# Designing a nanobody against Cas1

The target is the CRISPR-associated endonuclease Cas1 from Mycoplasmopsis synoviae.

Target sequence: MAKKVVEIKETEYLFFYLNSLIVKKENNKIVLPLSNIDTILISNPYCTISVPLINAIVSNNINLIICNKDFEPNVQLLSIIPNFDTFKT

Starting nanobody, numbered sequentially along the chain: QVQLVESGGGLVQAGGSLRLACIASGRTSSINVMAWFRQAPGKEREFVAAIYWNLGVAYYGESVKGRFTISRDNAKNTVYLQMNRLKPEDTAVYFCAATTRDDIDDFDESDFDFWGQGTQVTVSS

This is the structural model for those sequences.
Amino acid sequence: MAKKVVEIKETEYLFFYLNSLIVKKENNKIVLPLSNIDTILISNPYCTISVPLINAIVSNNINLIICNKDFEPNVQLLSIIPNFDTFKT
Amino acid sequence: QVQLVESGGGLVQAGGSLRLACIASGRTSSINVMAWFRQAPGKEREFVAAIYWNLGVAYYGESVKGRFTISRDNAKNTVYLQMNRLKPEDTAVYFCAATTRDDIDDFDESDFDFWGQGTQVTVSS
Repeated sequence: MAKKVVEIKETEYLFFYLNSLIVKKENNKIVLPLSNIDTILISNPYCTISVPLINAIVSNNINLIICNKDFEPNVQLLSIIPNFDTFKT
Repeated sequence: QVQLVESGGGLVQAGGSLRLACIASGRTSSINVMAWFRQAPGKEREFVAAIYWNLGVAYYGESVKGRFTISRDNAKNTVYLQMNRLKPEDTAVYFCAATTRDDIDDFDESDFDFWGQGTQVTVSS
């Protein structure tokens, strides 16, 4: 169960439901469990992302990277409140 | 009912680039995911990258993060793997794979029903 890097390459709609990333475009949809994801790279500048998904990404310690219109990495999501693994201690 | 033919393998020096192609034929409209796997001598097949046929979502294994890019051209029934900054440890036979199933979640080799013959990639130091 190695965690994966997920790239969102097209103009897609990104939602959160039941600890999963929902990717939707037109009549197509896929469901990606967040537990299997290490990094989400949004390489298309016209994607839509929901606020619940953003918070879930942070809660799951997932790196979110968003590219600019020239497809260069431009934004990285950082949590204001550190996501410590306090249950281990 | 789906046939896959790889091309683009070869010998390249470390730091170099190669582009693999996989052309699908047969009942290609039923394909859900296409993927690349690789197998080095004496090792098990390792997931490299996958792309959904009808949605612009790609997956990459950790070992190729930031170096490899998978893309598709549905009009040509072709999937590409652009391999950059190649290392000697990338040396392997690269296999194209496809599945028509929609219940895959780990991109394990058992999730894929159709396989190509493989193309050798050799990276010299």

All structures and outcomes here are computed predictions, and none has been tested in the laboratory.

1. Incorporating G56F is predicted to reduce affinity sharply. The binder's Gly56, in CDR2, makes a backbone-to-backbone hydrogen bond with the target's Lys9, and its backbone also bonds to Glu10 and Glu12. With phenylalanine, the complex cannot be modelled reliably. A backbone this close to the target probably leaves little room for a ring.

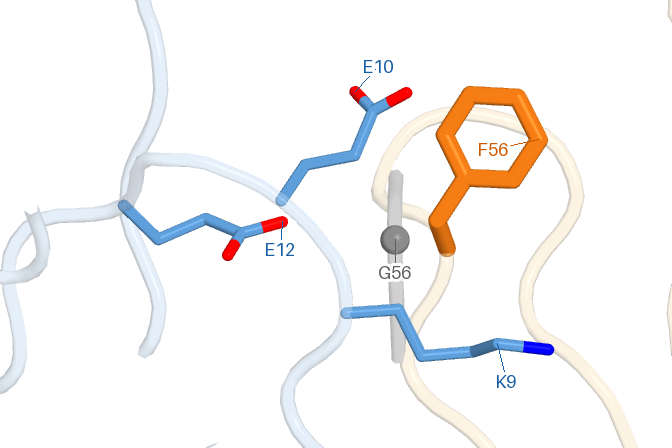
G56F near the target's Lys9, Glu10 and Glu12, with the old side chain gray, the new one orange and target residues blue. Dashes in these pictures mark polar contacts in a single prediction; only those that persist from model to model count as bonds in the text.

2. For the D106Y variant, the interface is expected to bind about as well as in the running best, still the starting design. The binder's Asp106, in CDR3, rests against the target's Met1, whereas tyrosine only grazes the target's Lys4. The ring appears to find little to grip.

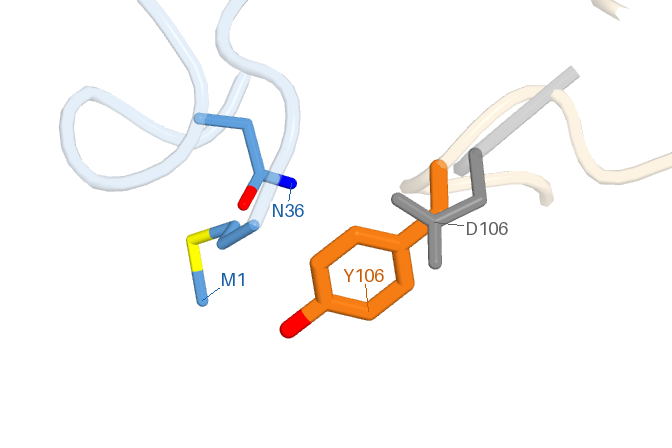
D106Y with the target's Met1 and Asn36.

3. According to the structural model, D106E leaves binding essentially unaffected. Glutamate keeps the negative charge and lies against the target's Met1 just as aspartate does, so its extra length seems to offer nothing. The running best keeps Asp106.

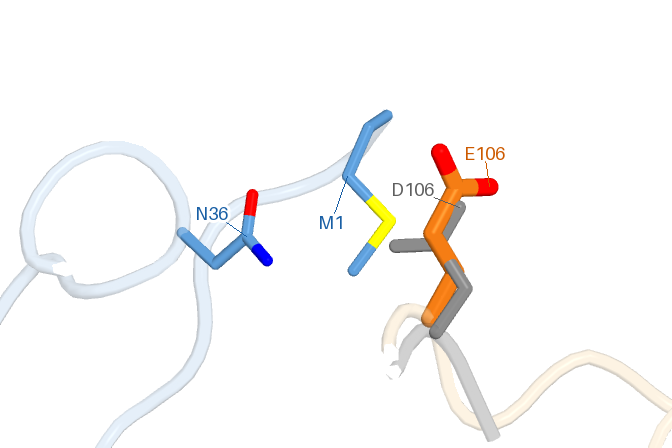
D106E beside the target's Met1 and Asn36.

4. Incorporating V57F is expected to weaken binding greatly. The binder's Val57, in CDR2, nestles among the target's Ile8, Val23 and Ile30, while the variant has no dependable binding mode. Phenylalanine matches the hydrophobic character of this patch but is probably too bulky for it.

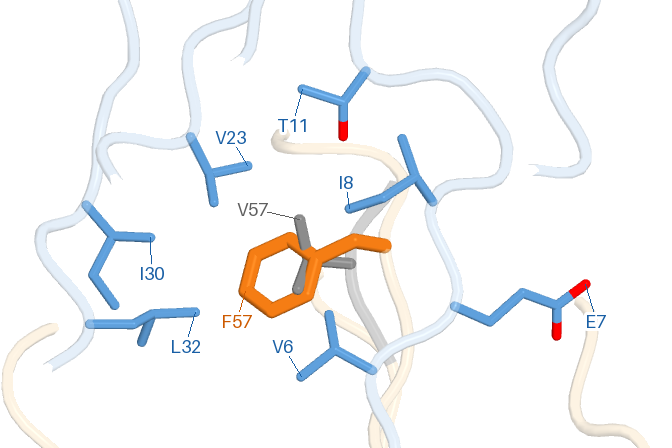
V57F among target residues including Ile8, Val23 and Ile30.

5. For the A58E variant, the interface is predicted to bind worse. This CDR2 position keeps its backbone hydrogen bond with the target's Glu7. The new glutamate forms a salt bridge with the target's Lys9, but also brings negative charge close to Glu7. The binder's Tyr60 and Ile70 lose hydrogen bonds to those two target residues. Repulsion and lost bonds plausibly outweigh both the bridge and new CDR3 contacts with the target's Pro33 and Asn36.

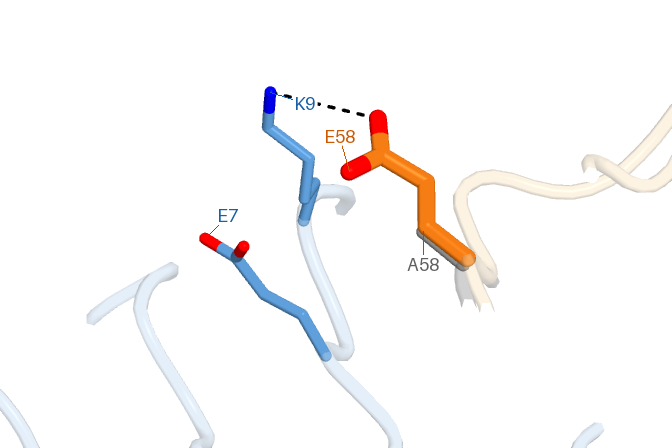
A58E with the target's Glu7 and Lys9.

6. According to the structural model, V57I decreases binding relative to the running best. Isoleucine still touches the target's Val23 and Ile30 but loses valine's contact with Ile8. Even one extra carbon seems to spoil the fit, although less severely than a ring does.

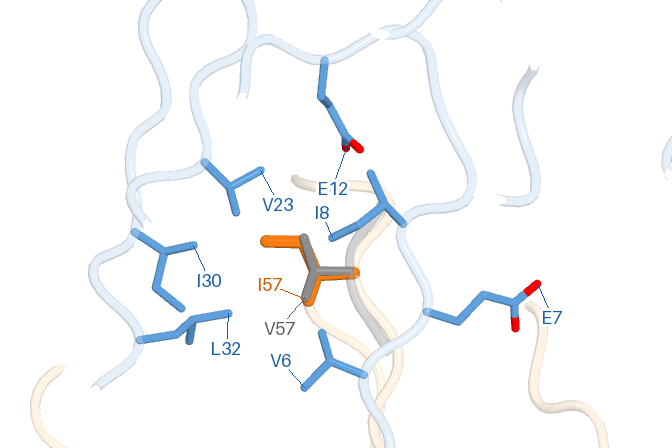
V57I near target residues including Ile8, Val23 and Ile30.

7. Incorporating V57E is predicted to cut affinity severely, and no trustworthy complex emerges. Glutamate would put a charge among the target's Ile8, Val23 and Ile30, which cannot replace the water it must shed. That is a likely cause, and the running best keeps Val57.

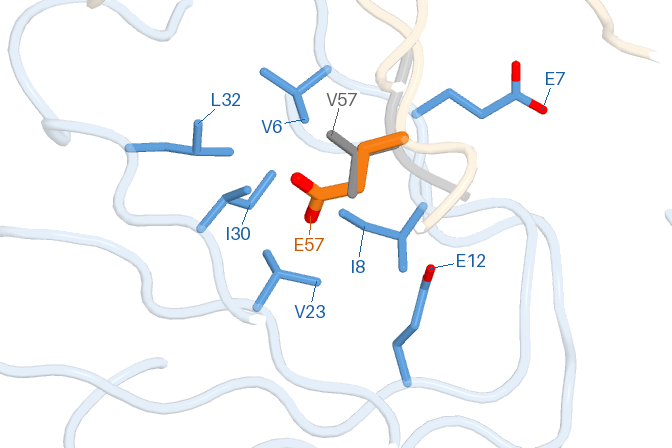
V57E overlaid on the pose of the running best, with target residues including Ile8, Val23 and Ile30.

8. For the L55I variant, the interface is predicted to bind better. The binder's Leu55, in CDR2, lies against the target's Asn28, Lys29 and Ile30. Isoleucine gives up Lys29 but adds Glu12, Val23, Lys24 and Lys25. The two side chains are isomers, so shape probably explains the gain: branching nearer the backbone seems to seat isoleucine against more of the target. This variant becomes the running best.

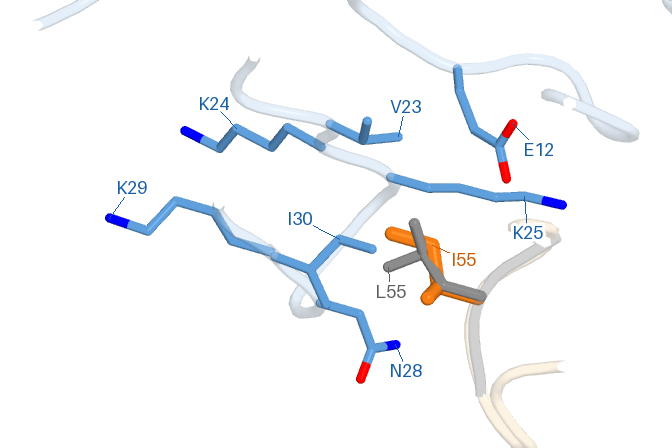
L55I with the target's Glu12, Val23, Lys24, Lys25, Asn28, Lys29 and Ile30.

9. According to the structural model, I55T decreases binding substantially. Of isoleucine's partners on the target, threonine retains only Ile30. The binder's Gly56 also loses its hydrogen bonds to the target's Lys9 and Glu10, and the binder's Arg72 ends up near the like-charged target Lys25. Threonine branches as isoleucine does but is smaller and polar, which suggests that branching alone is not enough.

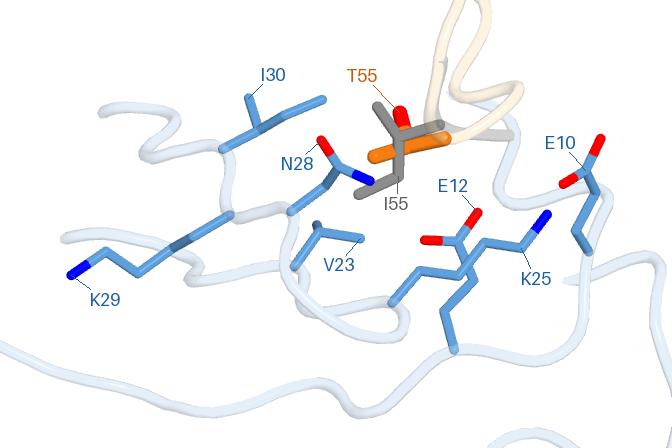
I55T near target residues including Val23, Lys25 and Ile30.

10. Incorporating Y52L is predicted to boost affinity. At this CDR2 position, tyrosine and leucine both rest on the target's Ile30. The binder's Ile55 picks up the target's Lys29, while its Val57 and Asp106 lose touch with the target's Ile30 and Met1, respectively. These shifts do not clearly explain the gain. The running best now carries Y52L/L55I.

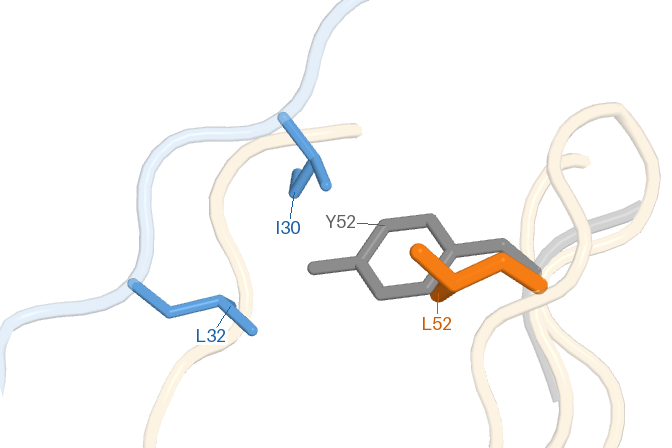
Y52L beside the target's Ile30 and Leu32.

11. For the G56L variant, the interface is expected to bind far worse than in the running best. Leucine keeps the backbone bond to the target's Lys9 and presses against Lys9 and Glu10, but glycine's hydrogen bonds to Glu10 and Glu12 disappear. So does the salt bridge from the binder's Arg72 to the target's Glu10. The added packing, here and at the binder's Val57, apparently cannot repay those losses.

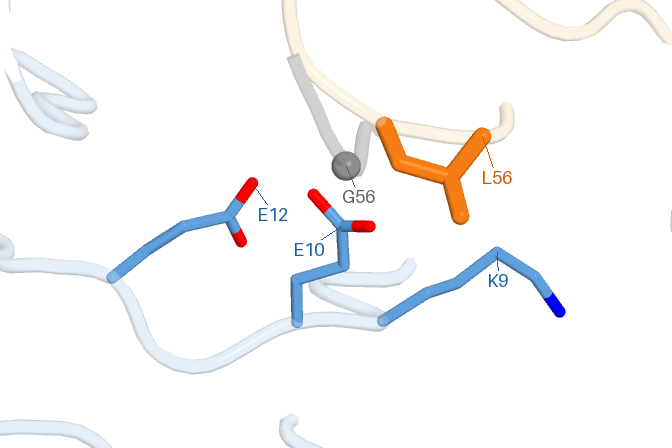
G56L with the target's Lys9, Glu10 and Glu12.

12. According to the structural model, I55D greatly decreases binding, leaving no reliable placement of the nanobody. The target's nearby lysines might seem to invite an acid, but the binder's Ile55 also covers the target's Val23 and Ile30. A short, charged side chain is probably a poor substitute on that nonpolar surface.

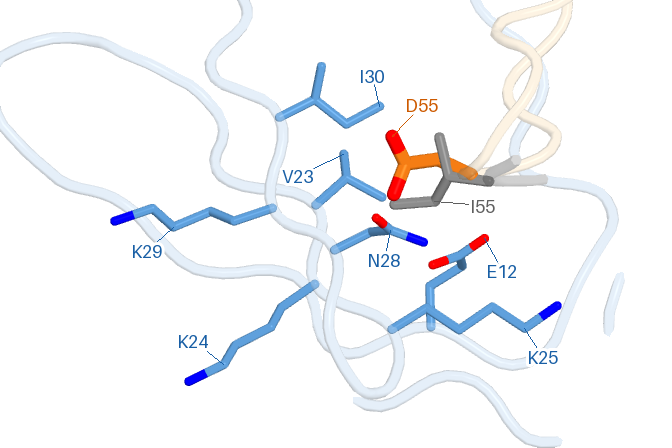
I55D near target residues including Val23, Lys24, Lys25, Lys29 and Ile30.

13. Incorporating I55F is expected to lower affinity markedly. Phenylalanine keeps the target's Lys25, Asn28, Lys29 and Ile30 but misses Val23 and Lys24. The binder's Asn54 loses its backbone hydrogen bond to the target's Asn28, and the binder's Leu52 comes away from Ile30. The ring is hydrophobic, yet its bulk seems to unsettle the neighboring contacts.

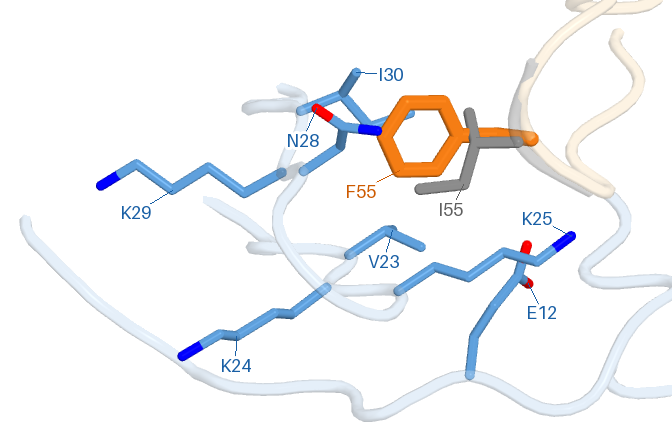
I55F among target residues including Val23, Lys25, Asn28 and Ile30.

14. For the D106E variant, now built on Y52L/L55I, the interface is predicted to bind much as before. Aspartate and glutamate both merely brush the target's Met1 and Lys4. This CDR3 position again looks peripheral, and the running best is unchanged.

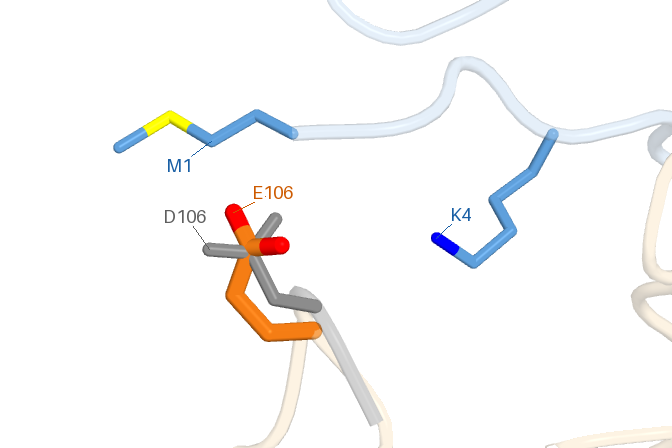
D106E with the target's Met1 and Lys4.

15. According to the structural model, I55G decreases binding by a wide margin. Isoleucine's broad packing gives way to faint contact with the target's Glu10, Glu12 and Ile30. The binder also loses backbone hydrogen bonds from Asn54 to the target's Asn28, and from Gly56 to the target's Glu10 and Glu12. The side chain at position 55 therefore seems to help hold the surrounding loop in place.

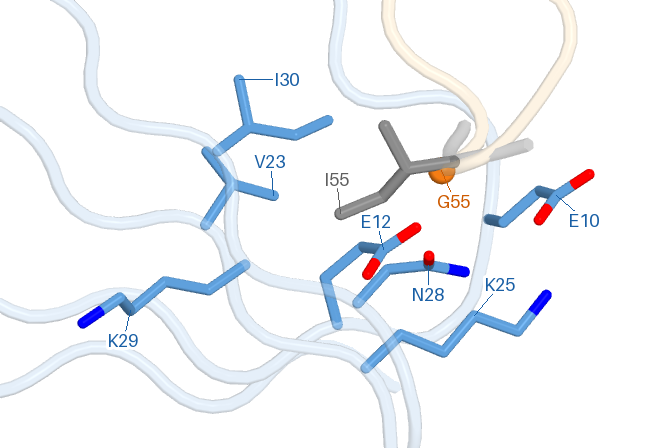
I55G near target residues including Glu10, Glu12, Asn28 and Ile30.

16. Incorporating G56I is predicted to reduce affinity steeply. Isoleucine keeps backbone bonds to the target's Lys9 and Glu12, but packs against Glu10 instead of hydrogen bonding to it. Nearby, the binder's Asn54 loses its bond to the target's Asn28, and the binder's Val57 trades the target's Val23 for Ile8. As with phenylalanine and leucine, a bulky side chain probably disturbs a close approach that glycine allows.

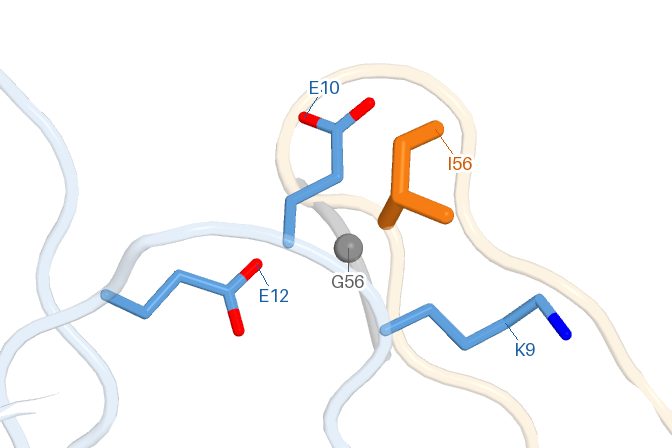
G56I beside the target's Lys9, Glu10 and Glu12.

17. For the D105T variant, the interface is expected to bind about the same. The binder's Asp105, in CDR3, only skims the target's Asn36, and threonine makes no lasting contact. There appears to be little here to lose, and the running best keeps aspartate.

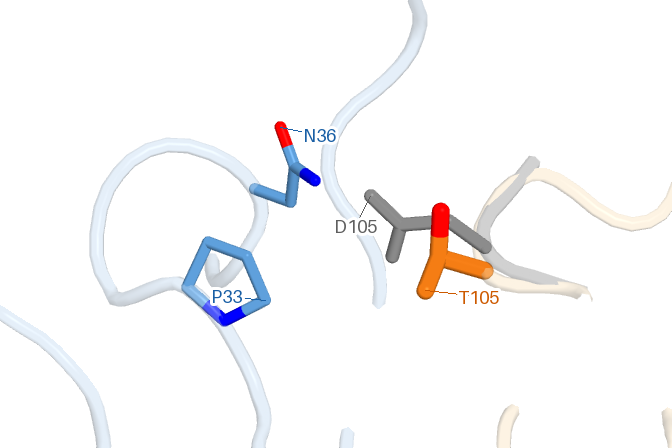
D105T with the target's Pro33 and Asn36.

18. According to the structural model, I55L decreases binding relative to the running best. The restored leucine touches the target's Lys25, Asn28, Lys29 and Ile30 but not Val23 or Lys24, and the binder's Asn54 loses its hydrogen bond to Asn28. Isoleucine is thus favored over leucine with either tyrosine or leucine at position 52, probably for its better fit.

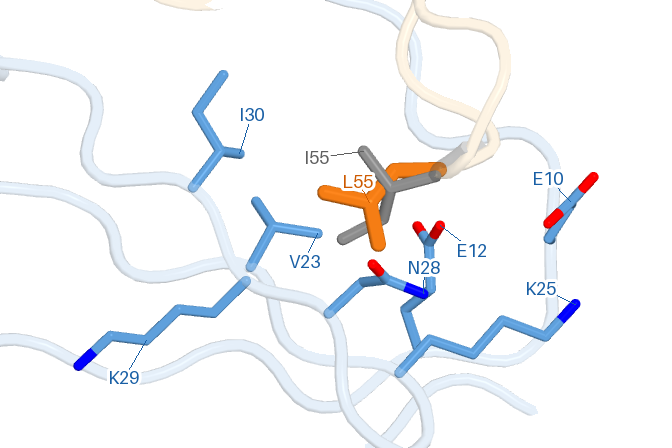
I55L near target residues including Val23, Lys25, Asn28, Lys29 and Ile30.

The best design overall is Y52L/L55I. It is predicted to bind better than the starting nanobody, with moderate confidence in the modelled interface.

Final sequence: QVQLVESGGGLVQAGGSLRLACIASGRTSSINVMAWFRQAPGKEREFVAAILWNIGVAYYGESVKGRFTISRDNAKNTVYLQMNRLKPEDTAVYFCAATTRDDIDDFDESDFDFWGQGTQVTVSS

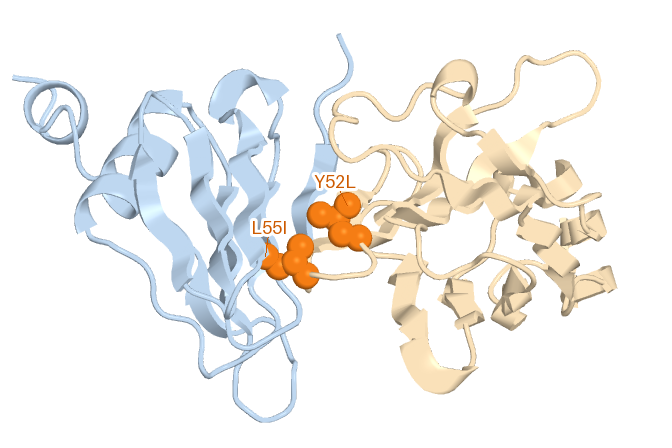
The whole final complex, with the target pale blue, the binder pale orange and the side chains changed by Y52L/L55I as orange spheres.

The predictions favor a binder that meets this target through CDR2 and the adjoining framework. The binder's Gly56, Ala58 and Tyr60 pair their backbones with the target's Lys9, Glu7 and Val5, respectively. The binder's Tyr59 lies on the target's Val6 and Leu32, and its Lys65 and Arg72 form salt bridges with the target's Asp38 and Glu10. Positions 59, 60, 65 and 72 are not varied here, so their value is inferred from contacts alone.

Around the target's Val23 and Ile30, the predictions favor aliphatic side chains of just the right shape: isoleucine at binder position 55, valine at 57, and leucine over tyrosine at 52. Glycine is preferred at 56, and alanine over glutamate at 58. They argue against bulk at 56, rings or acids at 55 and 57, even the small step up to isoleucine at 57, and small or polar residues at 55. The mutations tried at CDR3 positions 105 and 106 make little difference to predicted binding.